# Designing a minibinder against a DUF3907 family protein

An arginine projects from a helix at the heart of this site, offering a binder both a positive charge to pair with and a long hydrocarbon stem to lean on. It belongs to the target, a DUF3907 family protein from Bacillaceae, shown here as what may be a single domain. The binder is a three-helix miniprotein of 63 residues. All structures here are computed, and each change in binding is a model's judgement of the interface, not a measurement.

Target sequence: MNEFMMGTQVQRIHSFLEEVIIQLEEYLNSVTIHTLLKEKPGDRVYYEGLFSNLRRLVVYCEEGLDASASVLQHDSFKMDIAEKVLYKIYHKCIIQYYSPRYNLWFEDLRISYPEESVIRFRQEPPDCFAELLRNVEGDFHGAREDLAEFETEYRHRRLSSKG

Starting binder: MLRIRAIRQALVDALENEDYGEAADRLERLVEEHADELSPEERERAQRIIDRLRRWAENDYRD

Backbone model:
Amino acid sequence: MNEFMMGTQVQRIHSFLEEVIIQLEEYLNSVTIHTLLKEKPGDRVYYEGLFSNLRRLVVYCEEGLDASASVLQHDSFKMDIAEKVLYKIYHKCIIQYYSPRYNLWFEDLRISYPEESVIRFRQEPPDCFAELLRNVEGDFHGAREDLAEFETEYRHRRLSSKG
Amino acid sequence: MLRIRAIRQALVDALENEDYGEAADRLERLVEEHADELSPEERERAQRIIDRLRRWAENDYRD
């Protein structure tokens, strides 16, 4: 991976984070736990968990957005910093979308794209929450595919560098 | 740079403790203590994070 290719990859990931943060924040600004319970009576603790995971996702995506912006704005492109930033984004943002804390929702690996959604919920969620996750799923899928080869190669290099 | 890291750490701590009101209060005090050291842009960002934390705390409080 050369500097030009890595810089382009960081820019794509920065755009991805910018787009999903807007959607996630807009939802969190307009929907409350009270709204969810009113729309669909259900387990308040489960709904609180859904919001907790969504809030975590927003925070880590913003952290990734800031870090990627810093890489792009620096006087000289620093390859090693860019790689560490992309690795963090993969694991703290992308993987967390598919594997949130406590598996309150999760990826159904038996489903192949382009089916409607691979995300399954531990309990039946309010429709608006499921719709949010569905609306951003394509963005997360594209970002995961974009970073898949990088993450595998970077992880292998980290393990091998112990020698 | 140090102020951004402290703000980020407060937000991470809020996520782990799930006490957003306390986190907002702590962050507000930190910003006030360092007000002369923060740029207008940094203060605006910190205020947005404080407002977000208070909103999340209020959302959890409502029954």

That arginine is target Arg55. In the starting model, binder Leu15, Tyr20 and Trp56 rest against it, and binder Asp60 pairs with its charge. Nearby, target Val59 provides a hydrophobic surface, with the acidic Glu25, Glu62 and Asp66 to one side and the basic Arg56 and Arg101 to another. Each trial mutates the best binder so far, called the incumbent, and is compared with it.

Trial 1. Val12→Glu/Ile49→Arg replaces hydrophobic residues in helices 1 and 3, neither in steady contact with the target. Predicted affinity increases greatly, and this variant becomes the incumbent. Glu12 forms a salt bridge with target Arg56 and a hydrogen bond with target Tyr60, while Arg49 pairs with target Glu62 and Asp66. Each new charge meets its opposite, which probably explains the gain, though their shares cannot be separated.

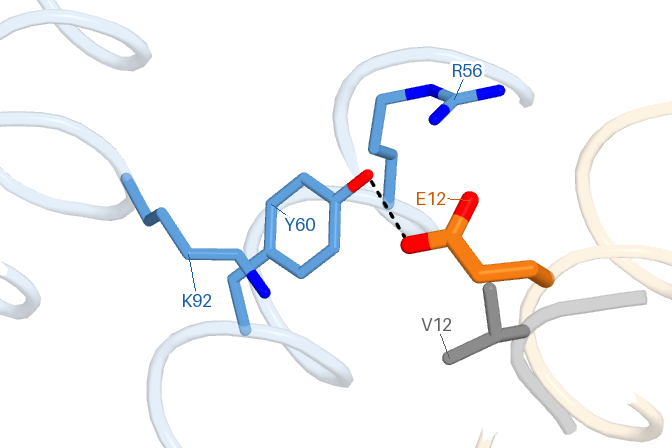
Val12→Glu beside target Arg56, Tyr60 and Lys92, with the old side chain gray, the new one orange and target residues blue. Only one of the repeated predictions is pictured each time, with dashes for its possible hydrogen bonds; some don't hold up in repeat predictions, and the text doesn't count them.

Trial 2. In Arg26→Ala/Asn59→His, the helix 2 arginine has no lasting target contact, while the helix 3 asparagine hydrogen-bonds to the backbone of target Leu28 and lies against target Thr32. Predicted affinity decreases, so the incumbent stays. His59 rests on target Asn29 and Thr32 without the backbone bond, and Ala26 touches nothing on the target. Either the missing bond or an effect within the binder could be responsible.

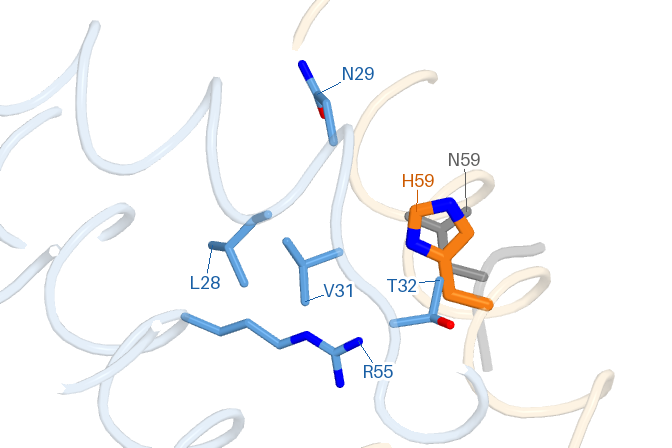
Asn59→His near target Leu28, Asn29, Val31, Thr32 and Arg55.

Trial 3. Ala6→Arg/Asn59→His makes the same exchange at position 59, now with a change to a helix 1 alanine that lies clear of the target. Predicted affinity is essentially unchanged, and the variant is set aside. Arg6 finds no partner, and His59 sits as before. The histidine thus seems tolerable, which shifts suspicion for the previous result toward the loss of Arg26.

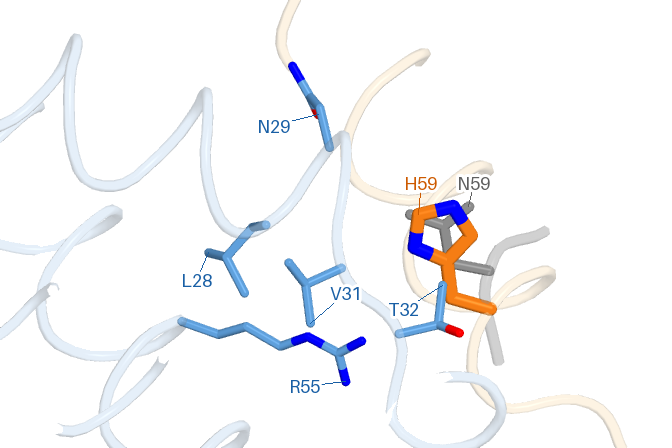
Asn59→His among target Leu28, Asn29, Val31, Thr32 and Arg55.

Trial 4. Arg45→Gln/Trp56→Phe alters helix 3, where the arginine pairs with target Asp66 and the tryptophan covers target Leu28, Arg55, Val58 and Val59. Here predicted affinity increases, and both mutations are carried forward. Gln45 stays against Asp66 and hydrogen-bonds to target Ser70, as binder Glu41 now does too. Phe56 keeps its predecessor's contacts except Leu28. The smaller ring may seat better, and binder Arg49 may already satisfy Asp66, but neither mutation is tested alone.

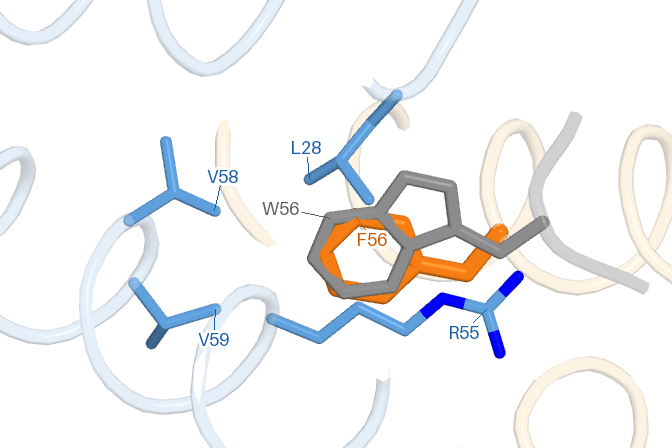
Trp56→Phe with target Leu28, Arg55, Val58 and Val59.

Trial 5. Leu15→Phe/Arg52→Lys changes a helix 1 leucine lying on target Arg56, Val59 and Tyr60, and a helix 3 arginine bridging target Glu25 and Glu62. The incumbent stands, as predicted affinity decreases. Phe15 trades Tyr60 for target Arg55, and Lys52 keeps the salt bridges but no longer lies along Glu25. Since the charges are conserved, a poorer fit is the likelier cause.

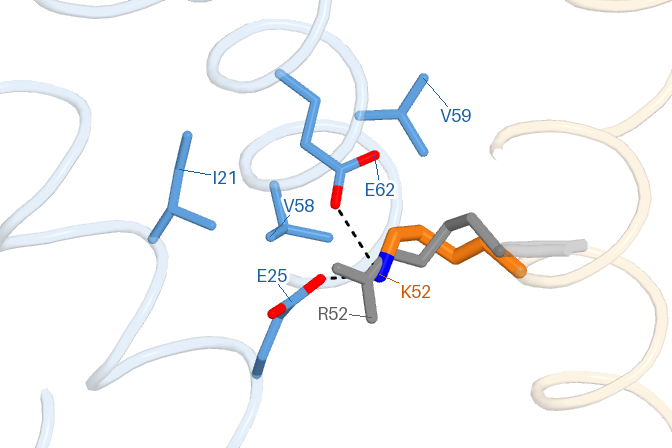
Arg52→Lys near target Ile21, Glu25, Val58, Val59 and Glu62.

Trial 6. Asn59→Tyr/Asp60→Trp puts aromatic rings late in helix 3, in place of a hydrogen bond to the backbone of target Leu28 and a salt bridge to target Arg55. Predicted affinity decreases sharply, and the variant is discarded. The model cannot place this binder reliably, so its contacts are unknown. Added bulk and lost polar partners are both plausible causes.

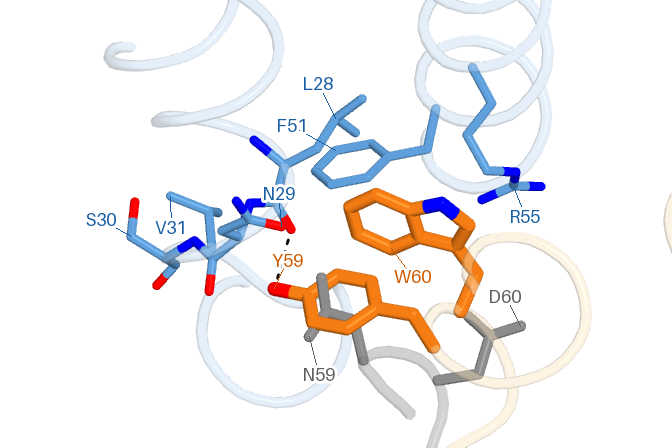
Asn59→Tyr/Asp60→Trp with target Leu28, Asn29, Ser30, Val31, Phe51 and Arg55.

Trial 7. Glu18→Gln/Leu27→Ile involves a loop glutamate hydrogen-bonded to target Ser52 and a helix 2 leucine away from the interface. An increase in predicted affinity makes this the new incumbent. Gln18 keeps the Ser52 bond, and Ile27 remains out of contact. Binder Asn59 gains hydrogen bonds to target Arg55 and the backbone of target Val31. The binder may settle a little differently, but the mutated residues' own contacts do not explain the gain.

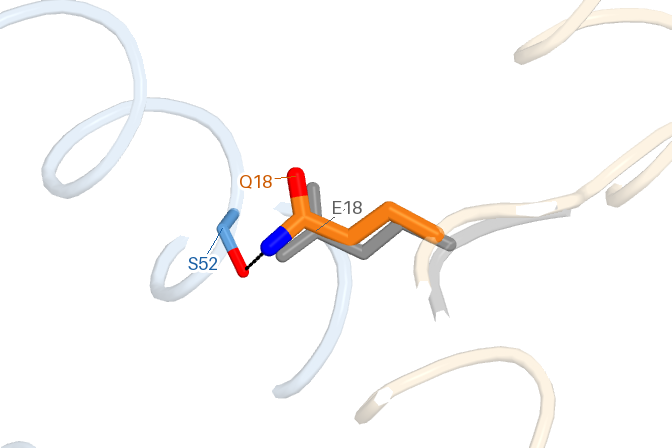
Glu18→Gln beside target Ser52.

Trial 8. In Gln45→Phe/Arg62→Ala, the glutamine lies against target Asp66, and the tail arginine rests on target Thr32 and hydrogen-bonds to the backbone of target Asn29. Predicted affinity decreases, and neither mutation is kept. Phe45 still touches Asp66, while Ala62 makes only a backbone hydrogen bond with target His34. A nonpolar ring is an awkward neighbor for a carboxylate, and the tail's lost side chain may also matter.

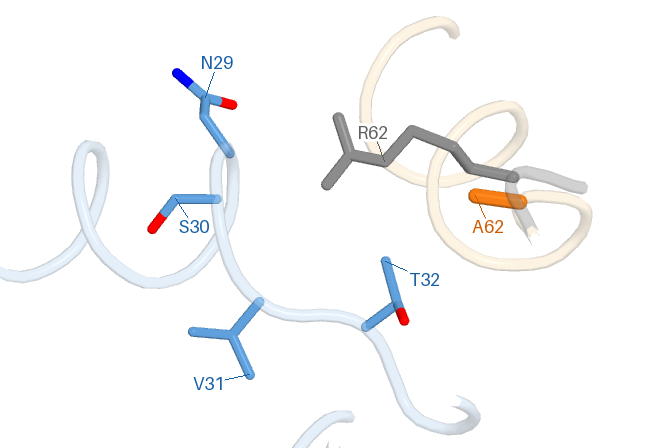
Arg62→Ala near target Asn29, Ser30, Val31 and Thr32.

Trial 9. Glu22→Gln/Asp63→Gly removes negative charges from a helix 2 position with no stable target contact and from the last residue, which grazes target His34. Predicted affinity holds level, and the incumbent remains. Gln22 stays out of contact, and Gly63 bonds to His34 backbone to backbone. A hydrogen bond at a presumably mobile terminus may be worth little.

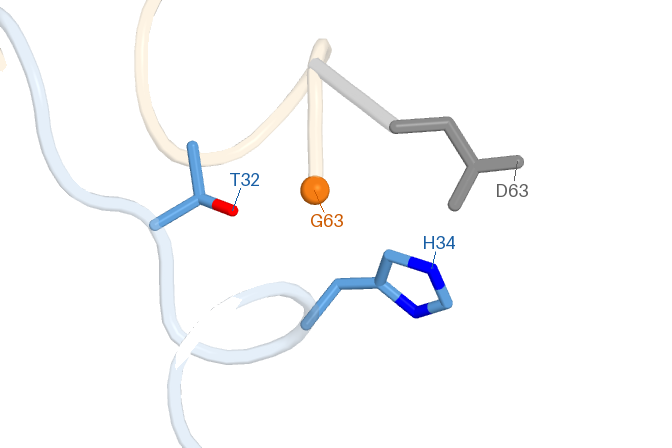
Asp63→Gly with target Thr32 and His34.

Trial 10. Phe56→His/Asn59→Gln changes the ring covering target Arg55, Val58 and Val59, and the asparagine that bonds to target Arg55 and the backbone of target Leu28 and Val31. A large decrease in predicted affinity rules the variant out. The binder shifts position. His56 hydrogen-bonds to target Arg55 and Glu62 but leaves Val58, and Gln59 bonds to target Asn29 and Arg55 while losing its backbone partners. New polar contacts apparently cannot make up for the hydrophobic cover and close fit given up.

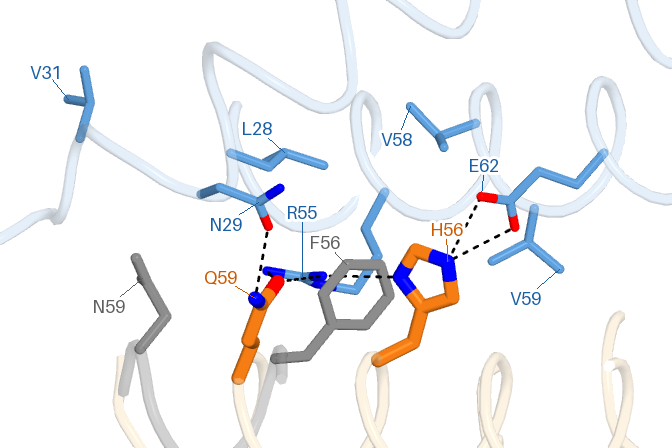
Phe56→His/Asn59→Gln among target Leu28, Asn29, Val31, Arg55, Val58, Val59 and Glu62.

Trial 11. Arg49→Glu/Phe56→Leu reverses the charge paired with target Glu62 and Asp66, and replaces the ring over the target's valines with a branched chain. Predicted affinity decreases steeply, leaving the incumbent in place. No dependable binding arrangement emerges. Glu49 would face a cluster of acids, so repulsion is likely, and leucine may fill the ring's space poorly.

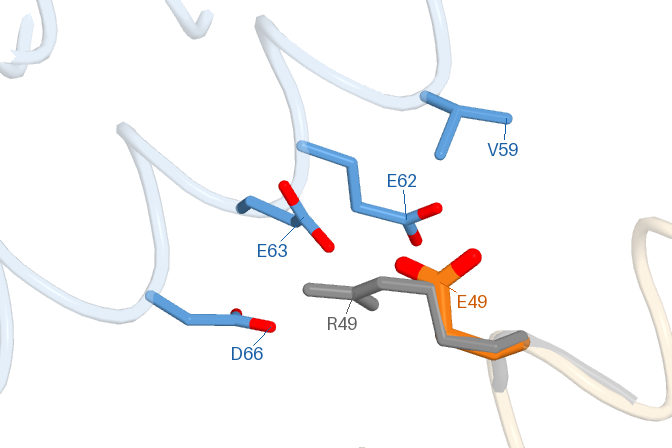
Arg49→Glu, overlaid on the incumbent's pose, with target Val59, Glu62, Glu63 and Asp66.

Trial 12. Glu12→Lys/Glu16→Arg reverses charges on helix 1, where both glutamates pair with target Arg56; Glu12 also bonds to target Tyr60, and Glu16 to target Arg101. Predicted affinity decreases, and the glutamates stay. Lys12 only brushes Tyr60, and Arg16 has no steady partner, as expected of positive side chains facing a positive patch.

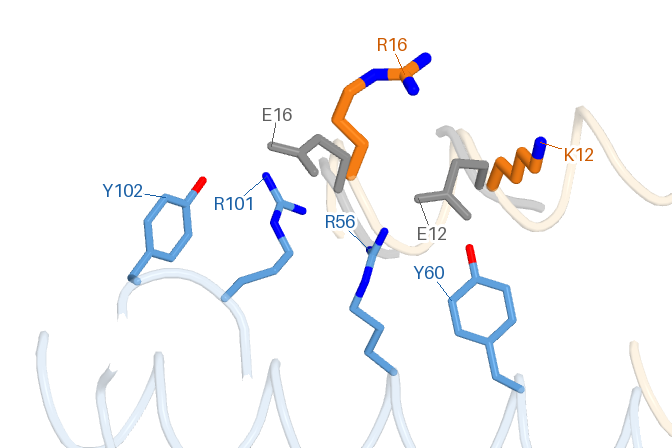
Glu12→Lys/Glu16→Arg near target Arg56, Tyr60, Arg101 and Tyr102.

Trial 13. Glu41→Asn/Asp63→His changes a helix 3 glutamate bonded to target Ser70 and the terminal aspartate skimming target His34. With no appreciable change in predicted affinity, the incumbent is retained. Both new residues reproduce the old contacts, although binder Arg55 loses its salt bridge to target Glu25. A serine hydroxyl can bond to an amide or an acid, so charge seems dispensable at position 41.

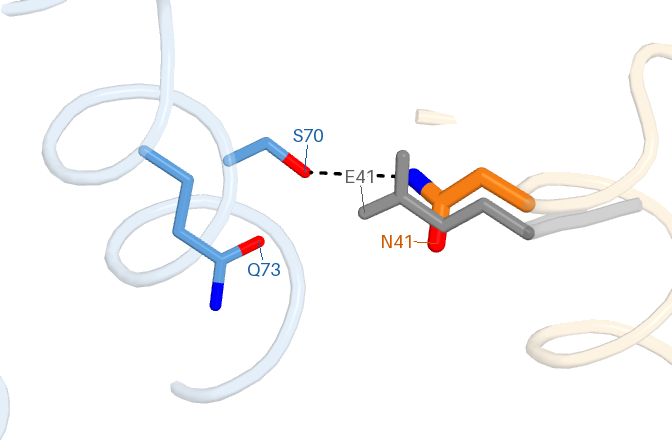
Glu41→Asn beside target Ser70 and Gln73.

Trial 14. In Tyr20→Val/Arg52→Ile, the helix 2 tyrosine leans on target Arg55, while the arginine pairs with target Glu25 and Glu62 and touches target Val58. The variant is dropped because predicted affinity decreases. Val20 hardly reaches Arg55, and Ile52 contacts Glu25 and Val58 with no charge to offer. Short hydrophobic side chains probably lack the reach and chemistry these positions need.

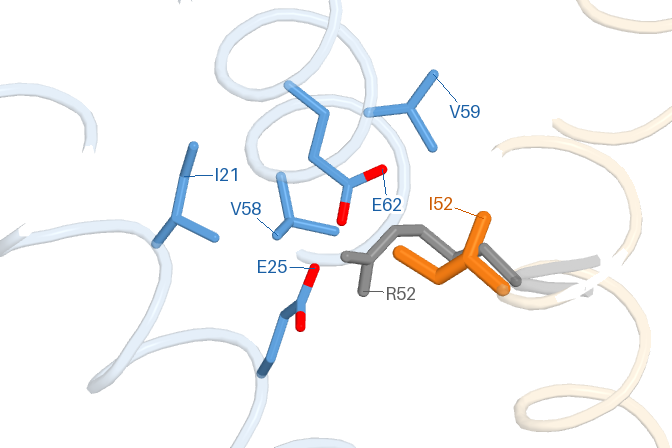
Arg52→Ile with target Ile21, Glu25, Val58, Val59 and Glu62.

Trial 15. Glu16→Gln/Gln18→Asn neutralizes the partner of target Arg56 and Arg101 and shortens the partner of target Ser52. Predicted affinity decreases, so the incumbent continues. Asn18 preserves its hydrogen bond, whereas Gln16 manages only a hydrogen bond to Arg101. The lost salt bridges are the more likely cause.

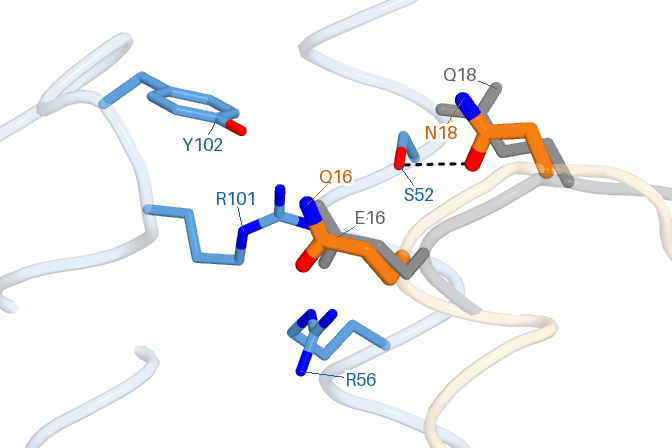
Glu16→Gln/Gln18→Asn near target Ser52, Arg56, Arg101 and Tyr102.

Trial 16. Arg52→Tyr/Arg55→Met replaces helix 3 arginines that both pair with target Glu25, the first also with target Glu62. The result is a decrease in predicted affinity, and the arginines are kept. Tyr52 lies on target Val59 and Glu62, and Met55 on target Leu28 and Asn29. The added packing seemingly fails to repay leaving Glu25 without a countercharge.

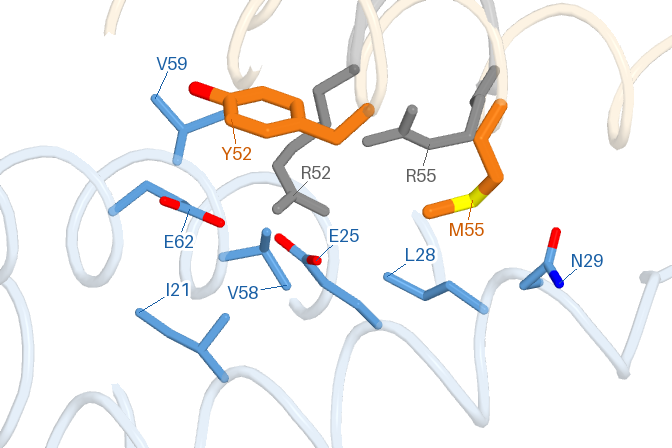
Arg52→Tyr/Arg55→Met among target Ile21, Glu25, Leu28, Asn29, Val58, Val59 and Glu62.

Trial 17. Glu16→Tyr/Phe56→Gln exchanges the acid facing target Arg56 and Arg101 for a ring, and the ring on target Arg55, Val58 and Val59 for an amide. Predicted affinity decreases greatly, and the variant is not adopted. Its position on the target is too uncertain to interpret, but giving up salt bridges and hydrophobic cover together probably leaves too little to hold it.

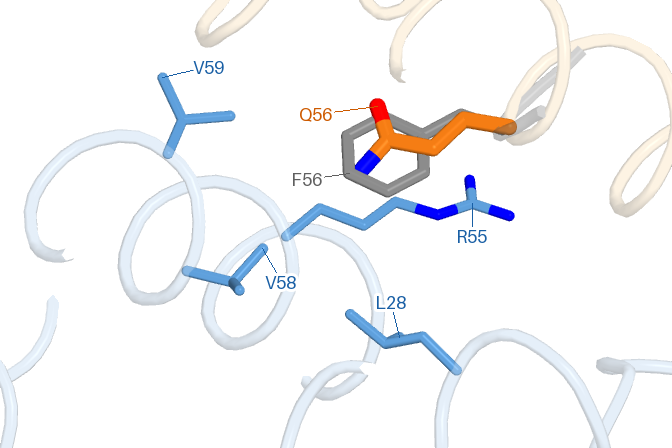
Phe56→Gln, overlaid on the incumbent's pose, with target Leu28, Arg55, Val58 and Val59.

The best design overall comes from trial 7 and carries Val12→Glu/Glu18→Gln/Leu27→Ile/Arg45→Gln/Ile49→Arg/Trp56→Phe. Its interface is modelled with confidence, and its predicted affinity is far above that of the starting binder.

Final binder: MLRIRAIRQALEDALENQDYGEAADRIERLVEEHADELSPEEREQAQRRIDRLRRFAENDYRD

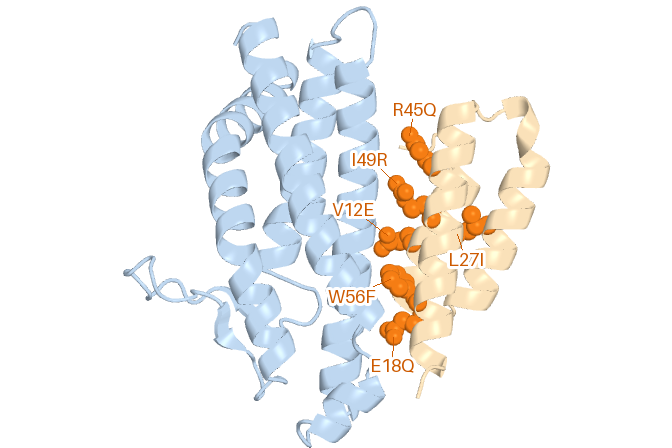
The final complex, with the target pale blue, the binder pale orange and side chains that differ from the start as orange spheres.

The predictions favor a hydrophobic center flanked by matched charges, with the caution that every mutation is tested as part of a pair. At the center, binder Leu11, Leu15 and Phe56 cover target Val59, and binder Tyr20 and Phe56 lean on target Arg55. Position 56 appears to want a nonpolar aromatic ring, since histidine, leucine and glutamine there each accompany large predicted losses.

On the flanks, the predictions favor glutamates at binder positions 12 and 16, facing the basic patch of target Arg56 and Arg101, and arginines at 49 and 52, facing the acidic stretch of target Glu25, Glu62 and Asp66. Binder Arg48 and Arg55 add to that pairing, and binder Asp60 meets target Arg55. Neutral amides suit binder positions 18, 45 and 59, while 22, 41 and 63 seem permissive. The changes to avoid are reversing or removing the main paired charges, making the central ring polar, and putting bulky rings at both 59 and 60.